The target is a glycosyltransferase from Hyphomicrobiales.

Target sequence: MATLITVLKGGGRYDATWVARLADGVRRHAPTFERILCLTDLPLAVDGVERVPLRHDWPAWWAKMEAFRPGLVDGTALLCDLDTVLTGPADALAEPGLAAMEDYFHRGRVSSALLRWHGDELSPLYAAFAAEPERWMRPGSCGPVPNAVHGDQVVIDHLLGRRDRRPLFLQHRYPALLDFYDPRRDAHGPVVIFIGDAKPDTAQGSVHAAWLGSRGKGNPDSPRPPSALER

Starting minibinder: LTEAERAEIAELNKQMDDLARRLKALREEAKNLPPEQEKKVLEGIDELESFNASAQAKVAAGEMSVRHYDLAVVVFREVLERLEREAAQ

Folding the sequences together gives this model.
């Protein structure tokens, strides 16, 4: 069984519409994922998505650390950011094995945008973070990390390294799978990753159309302002 | 690297240097903002400097392709222009 996990923390730019659009893209392009879980502190009623309450009030992207809770999955798990757009066949994401997106700008470092594991394999990461969340959230908690903004992916990369668990990088294992959004061209995919200020709701052409996808429930509202780097 | 690729990297470096000068000027402009707005703009500037340093380090080491560096320059410009608009308000 393969399970896709996404995290929707209230108070940010994302809402249930984002969950619905990701789920629709997964149903179209990665049907090997038989379950889609959304860990959230918000009410959620999205067809084909199981709501899982967050247990902690960890802020912003730190809520993603709850994806590693023991007992969530019994097979392949993929943590997937809400701003991921599928435009073509993406079932390679559901293959077995510990893997992650390599960060676009930091060779050899994990990005938390896409992270794949099996069962409770990463529950030690949850246990370590939950024991001392304020420590791990503090900049510098992982030692000197050149040119990196502190966040969940810095802590994840650090904890994997200390446990001698090095994921394969998705870009290396599947050279044609991930495509970083470039506003100067139309066709992208099959898995479109956004960097900088661009997001699926402000994208143009075929990527935006793929994000809108199904005409099922809810159209997106007007674009929201991005975060400090993303804005 | 081909000669065409080296020439393209050199052109992208010129563009990035121009953008870095604009970022430096924005940091000085931000000193005139209300404190809450100044804090937000400075956080964006710091993130953008880290982004640029990472891209330049990877290109210099041969670890980033010309295509990826070209996109990194586009991303840098887009974020800088947003910060400049926010500072002007």

All structures and outcomes here are computed predictions, and no binding has been measured.

## Step 1: positions 63 and 78

Q: The binder's E63 forms a salt bridge with target R107, and its E78 grazes target P183 and D197. What follows from E to N at position 63 and E to H at position 78?

A: The modelled interface deteriorates sharply, leaving no reliable pose. Either mutation could be responsible. The starting design remains the template, the best so far.

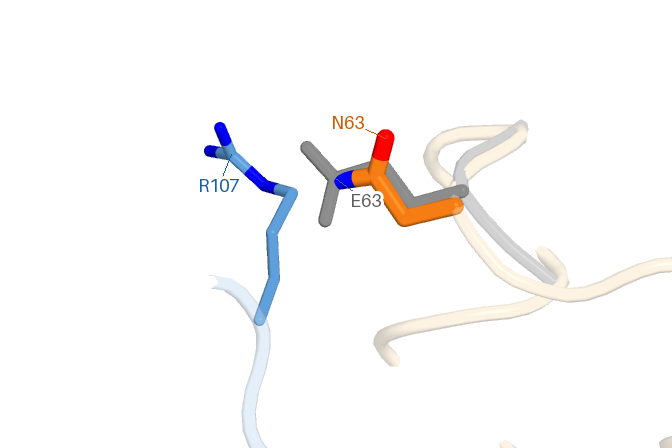
E to N at position 63 near target R107, overlaid on the earlier pose, with the old side chain gray, the new orange and target residues blue. Dashes in these pictures mark polar contacts in a single prediction; the description keeps to bonds found in a majority of the models.

## Step 2: position 51

Q: The binder's F51 rests against target F105. What does F to N at position 51 do?

A: The modelled interface improves greatly, and N51 enters the template. It still meets F105, while binder V75 gains target G196. A smaller, polar residue may let the helices settle better.

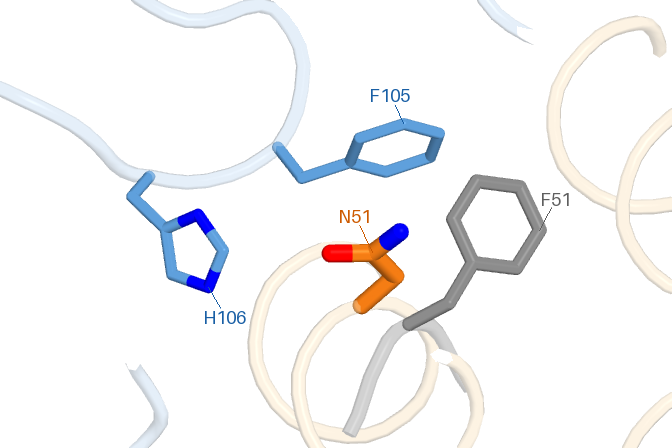
F to N at position 51, beside target F105 and H106.

## Step 3: position 70

Q: A salt bridge joins binder D70 to target R184. How does D to E at position 70 fare?

A: The modelled interface deteriorates severely, and the binder cannot be placed with confidence. Since the charge is unchanged, the extra length is the likely problem.

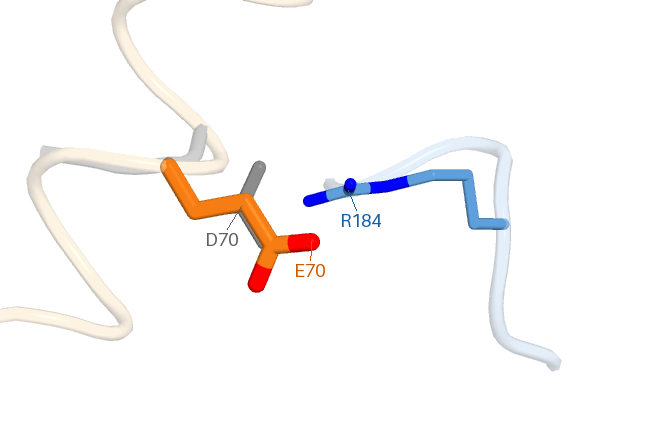
D to E at position 70 near target R184, overlaid on the earlier pose.

## Step 4: positions 68 and 70

Q: Binder H68 lies against target Y104 and hydrogen-bonds to it through its own backbone, while binder D70 pairs with target R184. What about H to E at position 68 with D to S at position 70?

A: No dependable pose emerges, and the modelled interface deteriorates greatly. Disturbing two contact points may be too much, though their effects cannot be separated.

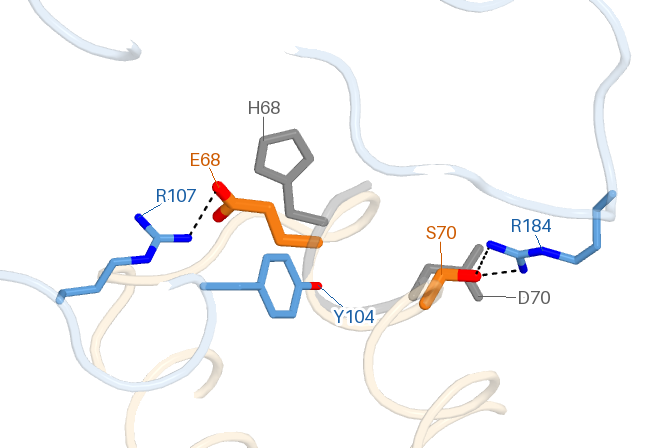
H to E at position 68 and D to S at position 70, with target Y104, R107 and R184.

## Step 5: position 58

Q: Binder K58 hydrogen-bonds to the backbone of target Y104 and touches target R107. What comes of K to D at position 58?

A: The modelled interface improves, so D58 is kept. It still touches R107, probably helping by replacing a like charge with an opposite one. Binder H68 and L71 gain contacts with Y104, although binder R67 loses its salt bridge to target D179.

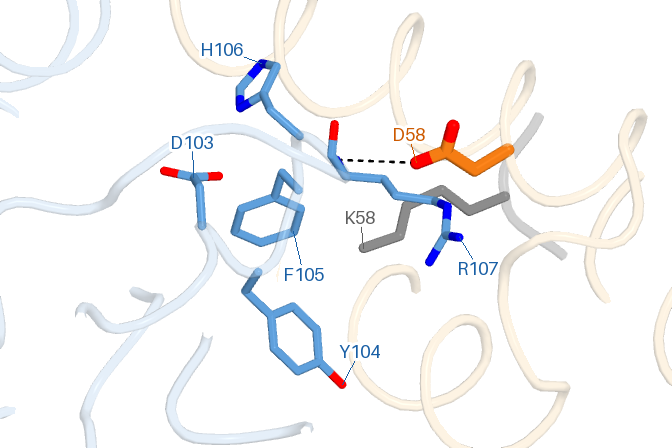
K to D at position 58, beside the target loop from D103 to R107.

## Step 6: positions 43 and 68

Q: Binder E43 has no lasting target contact, whereas binder H68 sits on target Y104 with two hydrogen bonds. What happens with E to R at position 43 and H to N at position 68?

A: The modelled interface holds about level, and the template stays. R43 brushes target W61, V149 and H150, and N68 holds Y104 with one bond fewer. Small gains and losses may cancel.

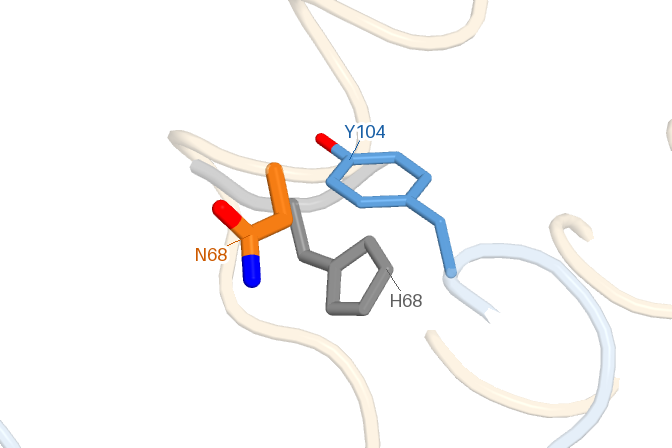
H to N at position 68, beside target Y104.

## Step 7: position 75

Q: Binder V75 nestles against target F105 and I195. What is the effect of V to K at position 75?

A: The modelled interface deteriorates markedly. The pose shifts, K75 keeps only I195, and binder S50 loses its bonds to the target backbone at N147 and A148. A long, charged side chain probably suits this hydrophobic patch poorly.

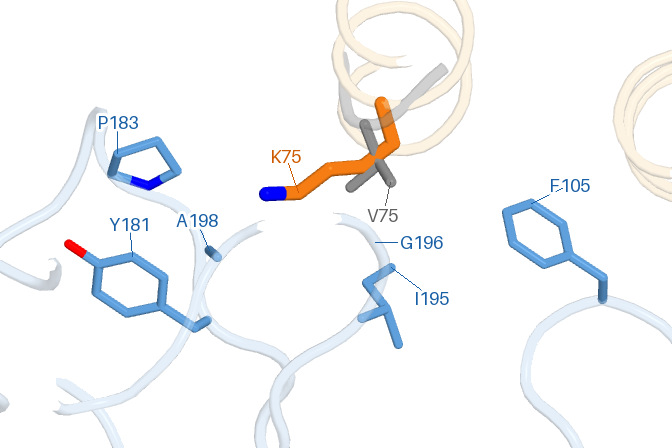
V to K at position 75, near target F105, I195 and G196.

## Step 8: positions 43 and 76

Q: Neither E43 nor F76 of the binder touches the target consistently. What do E to R at position 43 and F to I at position 76 bring?

A: The modelled interface improves, and both join the template. R43 lies on target V149 and bonds to the backbone of target H150, while I76 reaches target F105. Binder E47 also meets V149. The wider coverage probably helps, but neither mutation can be credited alone.

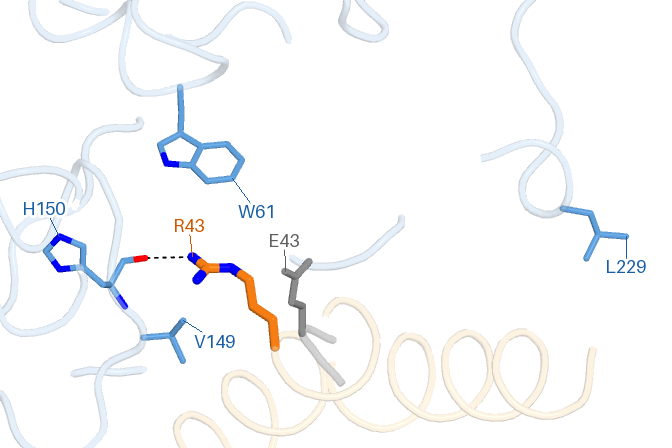
E to R at position 43, near target W61, V149 and H150.

## Step 9: position 51

Q: Binder N51 now touches target F105 and hydrogen-bonds to target H106. How does N to F at position 51 play out?

A: The modelled interface deteriorates. The ring contacts both residues but cannot make the hydrogen bond, which suggests that a polar group is worth more here than bulk.

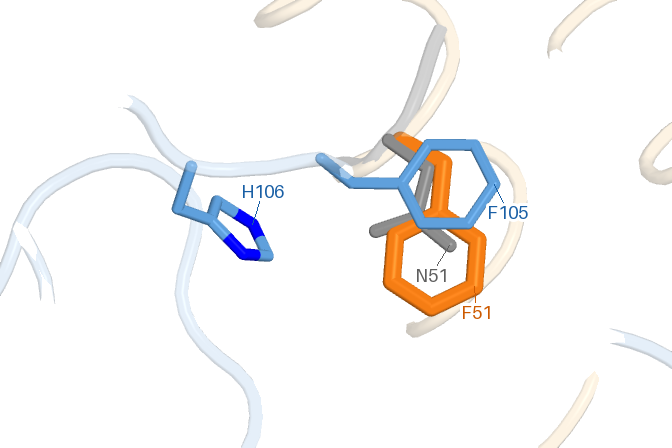
N to F at position 51, beside target F105 and H106.

## Step 10: positions 72 and 82

Q: Binder A72 touches target F105, and binder R82 forms a salt bridge with target D197. What follows from A to W at position 72 and R to K at position 82?

A: The modelled interface deteriorates steeply. W72 meets target Y104 and F105, but K82 lets go of D197, and binder S50, N51 and S54 lose contacts. Crowding, the lost bridge or both could explain it.

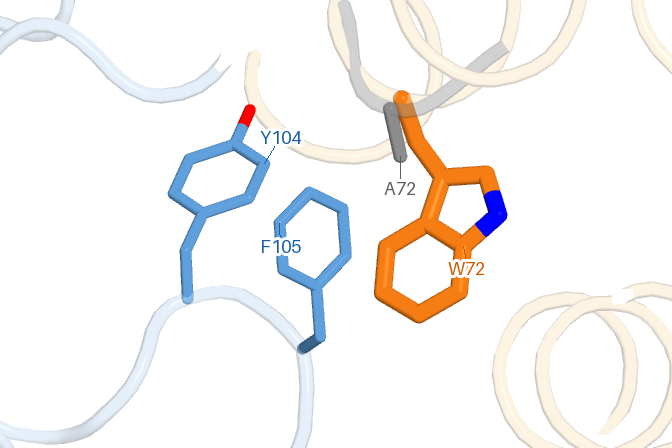
A to W at position 72, beside target Y104 and F105.

## Step 11: position 78

Q: Binder E78 only skims target P183 and D197. What does E to F at position 78 do?

A: The modelled interface deteriorates greatly. F78 finds no stable partner on the target, and the contacts do not explain so large an effect.

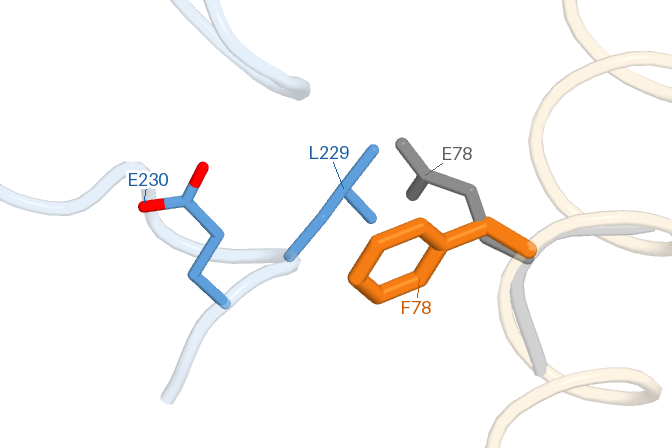
E to F at position 78 near target L229 and E230, with the old binder overlaid on the new pose.

## Step 12: position 63

Q: Binder E63 lies against target R107 in a salt bridge. How does E to K at position 63 fare?

A: Little changes in the modelled interface, and the template keeps E63. K63 hardly reaches R107, so this bridge seems dispensable, perhaps because binder D58 offers another acid nearby.

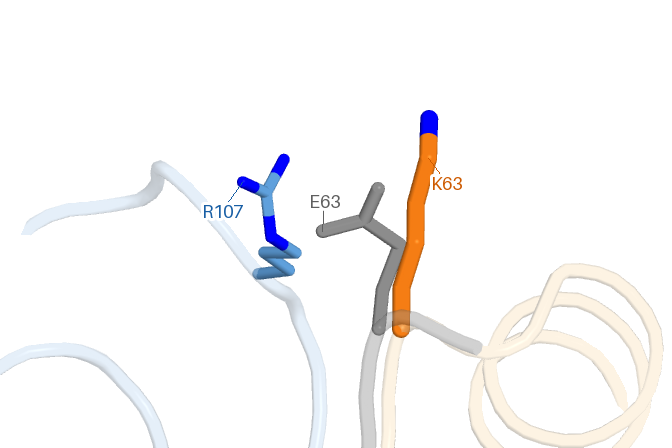
E to K at position 63, beside target R107.

## Step 13: position 70

Q: Binder D70 pairs its charge with target R184. What comes of D to N at position 70?

A: The modelled interface is essentially unchanged, and D70 stays. N70 hydrogen-bonds to R184. Given the result with glutamate in step 3, length appears to matter more than charge.

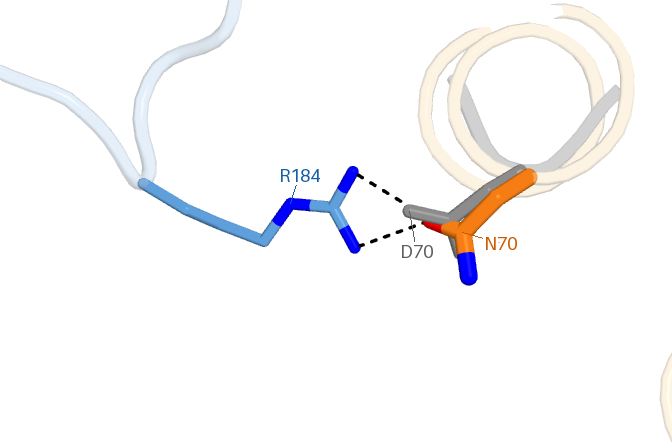
D to N at position 70, beside target R184.

## Step 14: positions 50 and 71

Q: Binder S50 hydrogen-bonds to target H106 and N147, and binder L71 contacts target Y104, F180 and D182. What about S to A at position 50 with L to V at position 71?

A: The modelled interface stays much the same, and neither is adopted. A50 only touches N147, and V71 loses F180. A new bond from binder D58 to the backbone of target R107 may compensate.

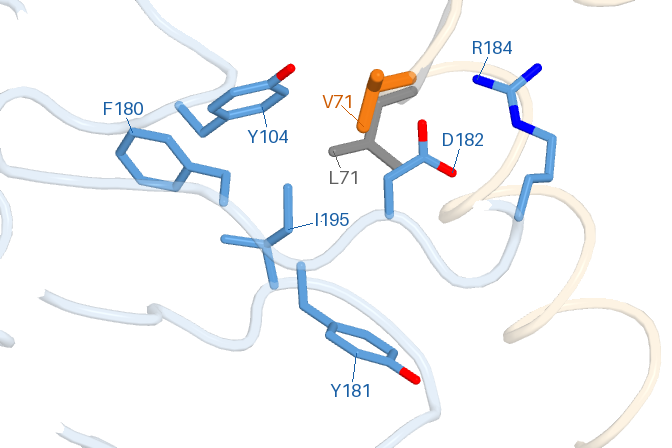
L to V at position 71, near target Y104, F180 and D182.

## Step 15: position 79

Q: Binder V79 rests on target G196. What happens with V to D at position 79?

A: The modelled interface holds steady, and V79 remains. D79 keeps G196 and bonds to the backbone of target D197, but repulsion between the two acids may offset that gain.

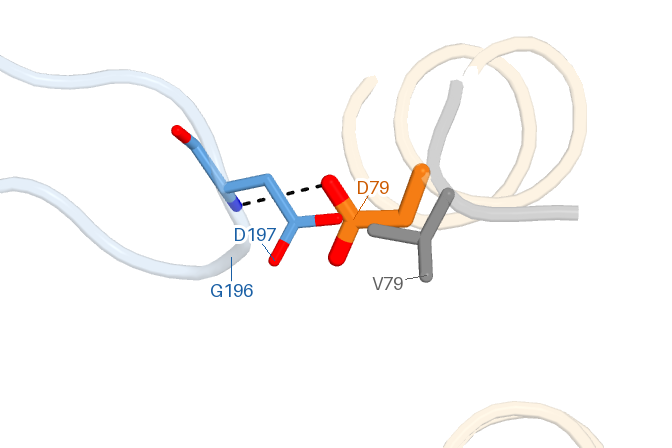
V to D at position 79, beside target G196 and D197.

## Step 16: positions 64 and 72

Q: Binder M64 grazes target Y104, and binder A72 sits against target F105. What do M to L at position 64 and A to Y at position 72 bring?

A: The modelled interface deteriorates sharply. L64 has no lasting contact. Y72 reaches target Y104, F105, F180 and I195, yet binder H68 loses its bonds to Y104, and binder L71 its contact there. As in step 10, a large ring may displace its neighbours, though neither step tests it alone.

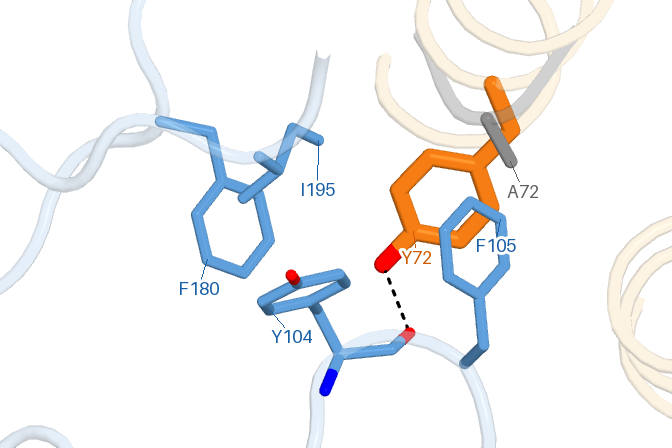
A to Y at position 72, among target Y104, F105, F180 and I195.

## Step 17: position 43

Q: Binder R43 lies on target V149 and bonds to the backbone of target H150. How does R to Y at position 43 play out?

A: There is no clear change in the modelled interface, so R43 stays. Y43 covers V149 without the hydrogen bond, suggesting that the bond is optional.

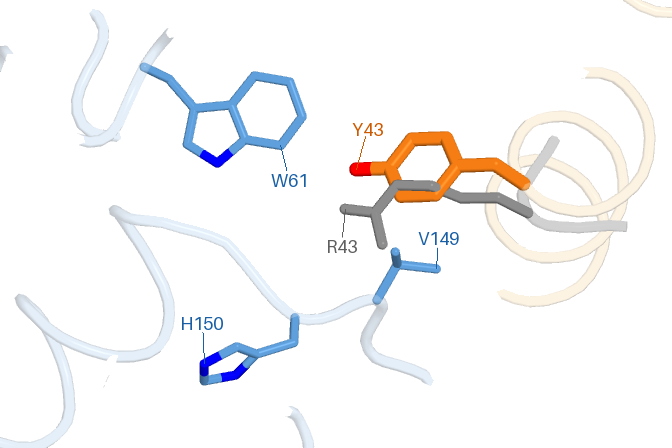
R to Y at position 43, near target W61, V149 and H150.

## Step 18: position 55

Q: Binder A55 lightly touches target F105. What is the effect of A to H at position 55?

A: The modelled interface deteriorates, even though H55 meets F105 more fully and binder D58 gains contact with target R107. The contacts give no clear reason, but space may be tight.

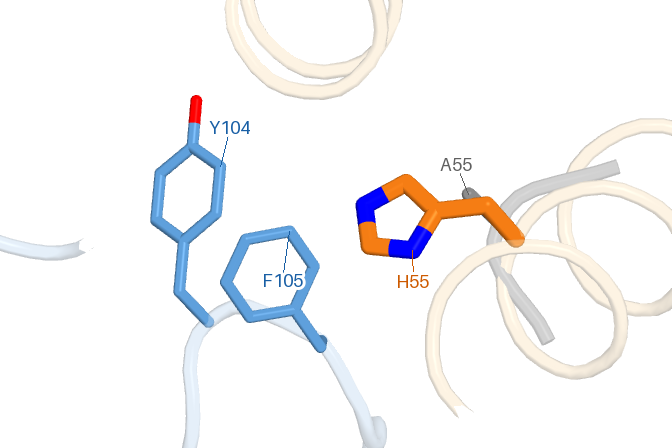
A to H at position 55, beside target Y104 and F105.

## The resulting design

The best design carries the mutations of steps 2, 5 and 8: N51, D58, R43 and I76. Its modelled interface improves greatly on the start and is predicted with confidence.

Final sequence: LTEAERAEIAELNKQMDDLARRLKALREEAKNLPPEQEKKVLRGIDELESNNASAQADVAAGEMSVRHYDLAVVVIREVLERLEREAAQ

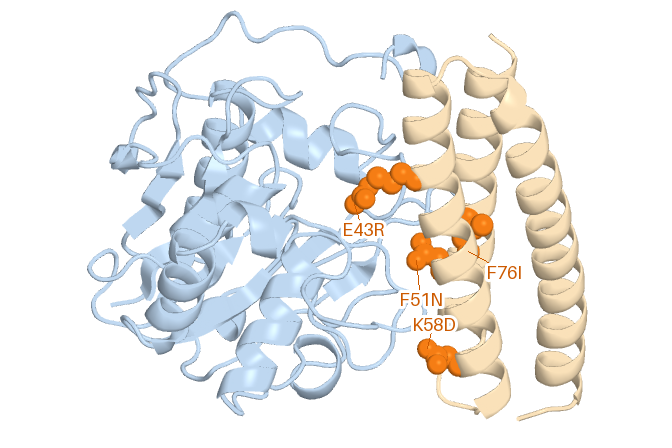
The final complex, with the target pale blue, the binder pale orange and side chains that differ from the start as orange spheres.

## What the target wants

The predictions favor two binder helices gathered around the target loop from Y104 to R107. On the binder's second helix, they prefer a small polar asparagine at position 51, beside target F105 and H106, and aspartate over lysine at 58, facing target R107. Arginine or tyrosine at 43 can cover target V149.

On the third helix, they favor compact hydrophobic residues against target F105: A72, V75 and I76, the last tested only together with R43. Position 70 suits aspartate or asparagine opposite target R184. The best model also keeps binder H68 on target Y104 and binder R82 paired with target D197.

The predictions disfavor lysine at binder position 75, glutamate at 70, phenylalanine at 51 or 78, histidine at 55, and probably large rings at 72. Around target F105, they favor side chains that fit beside their neighbours over those that simply touch more of the target.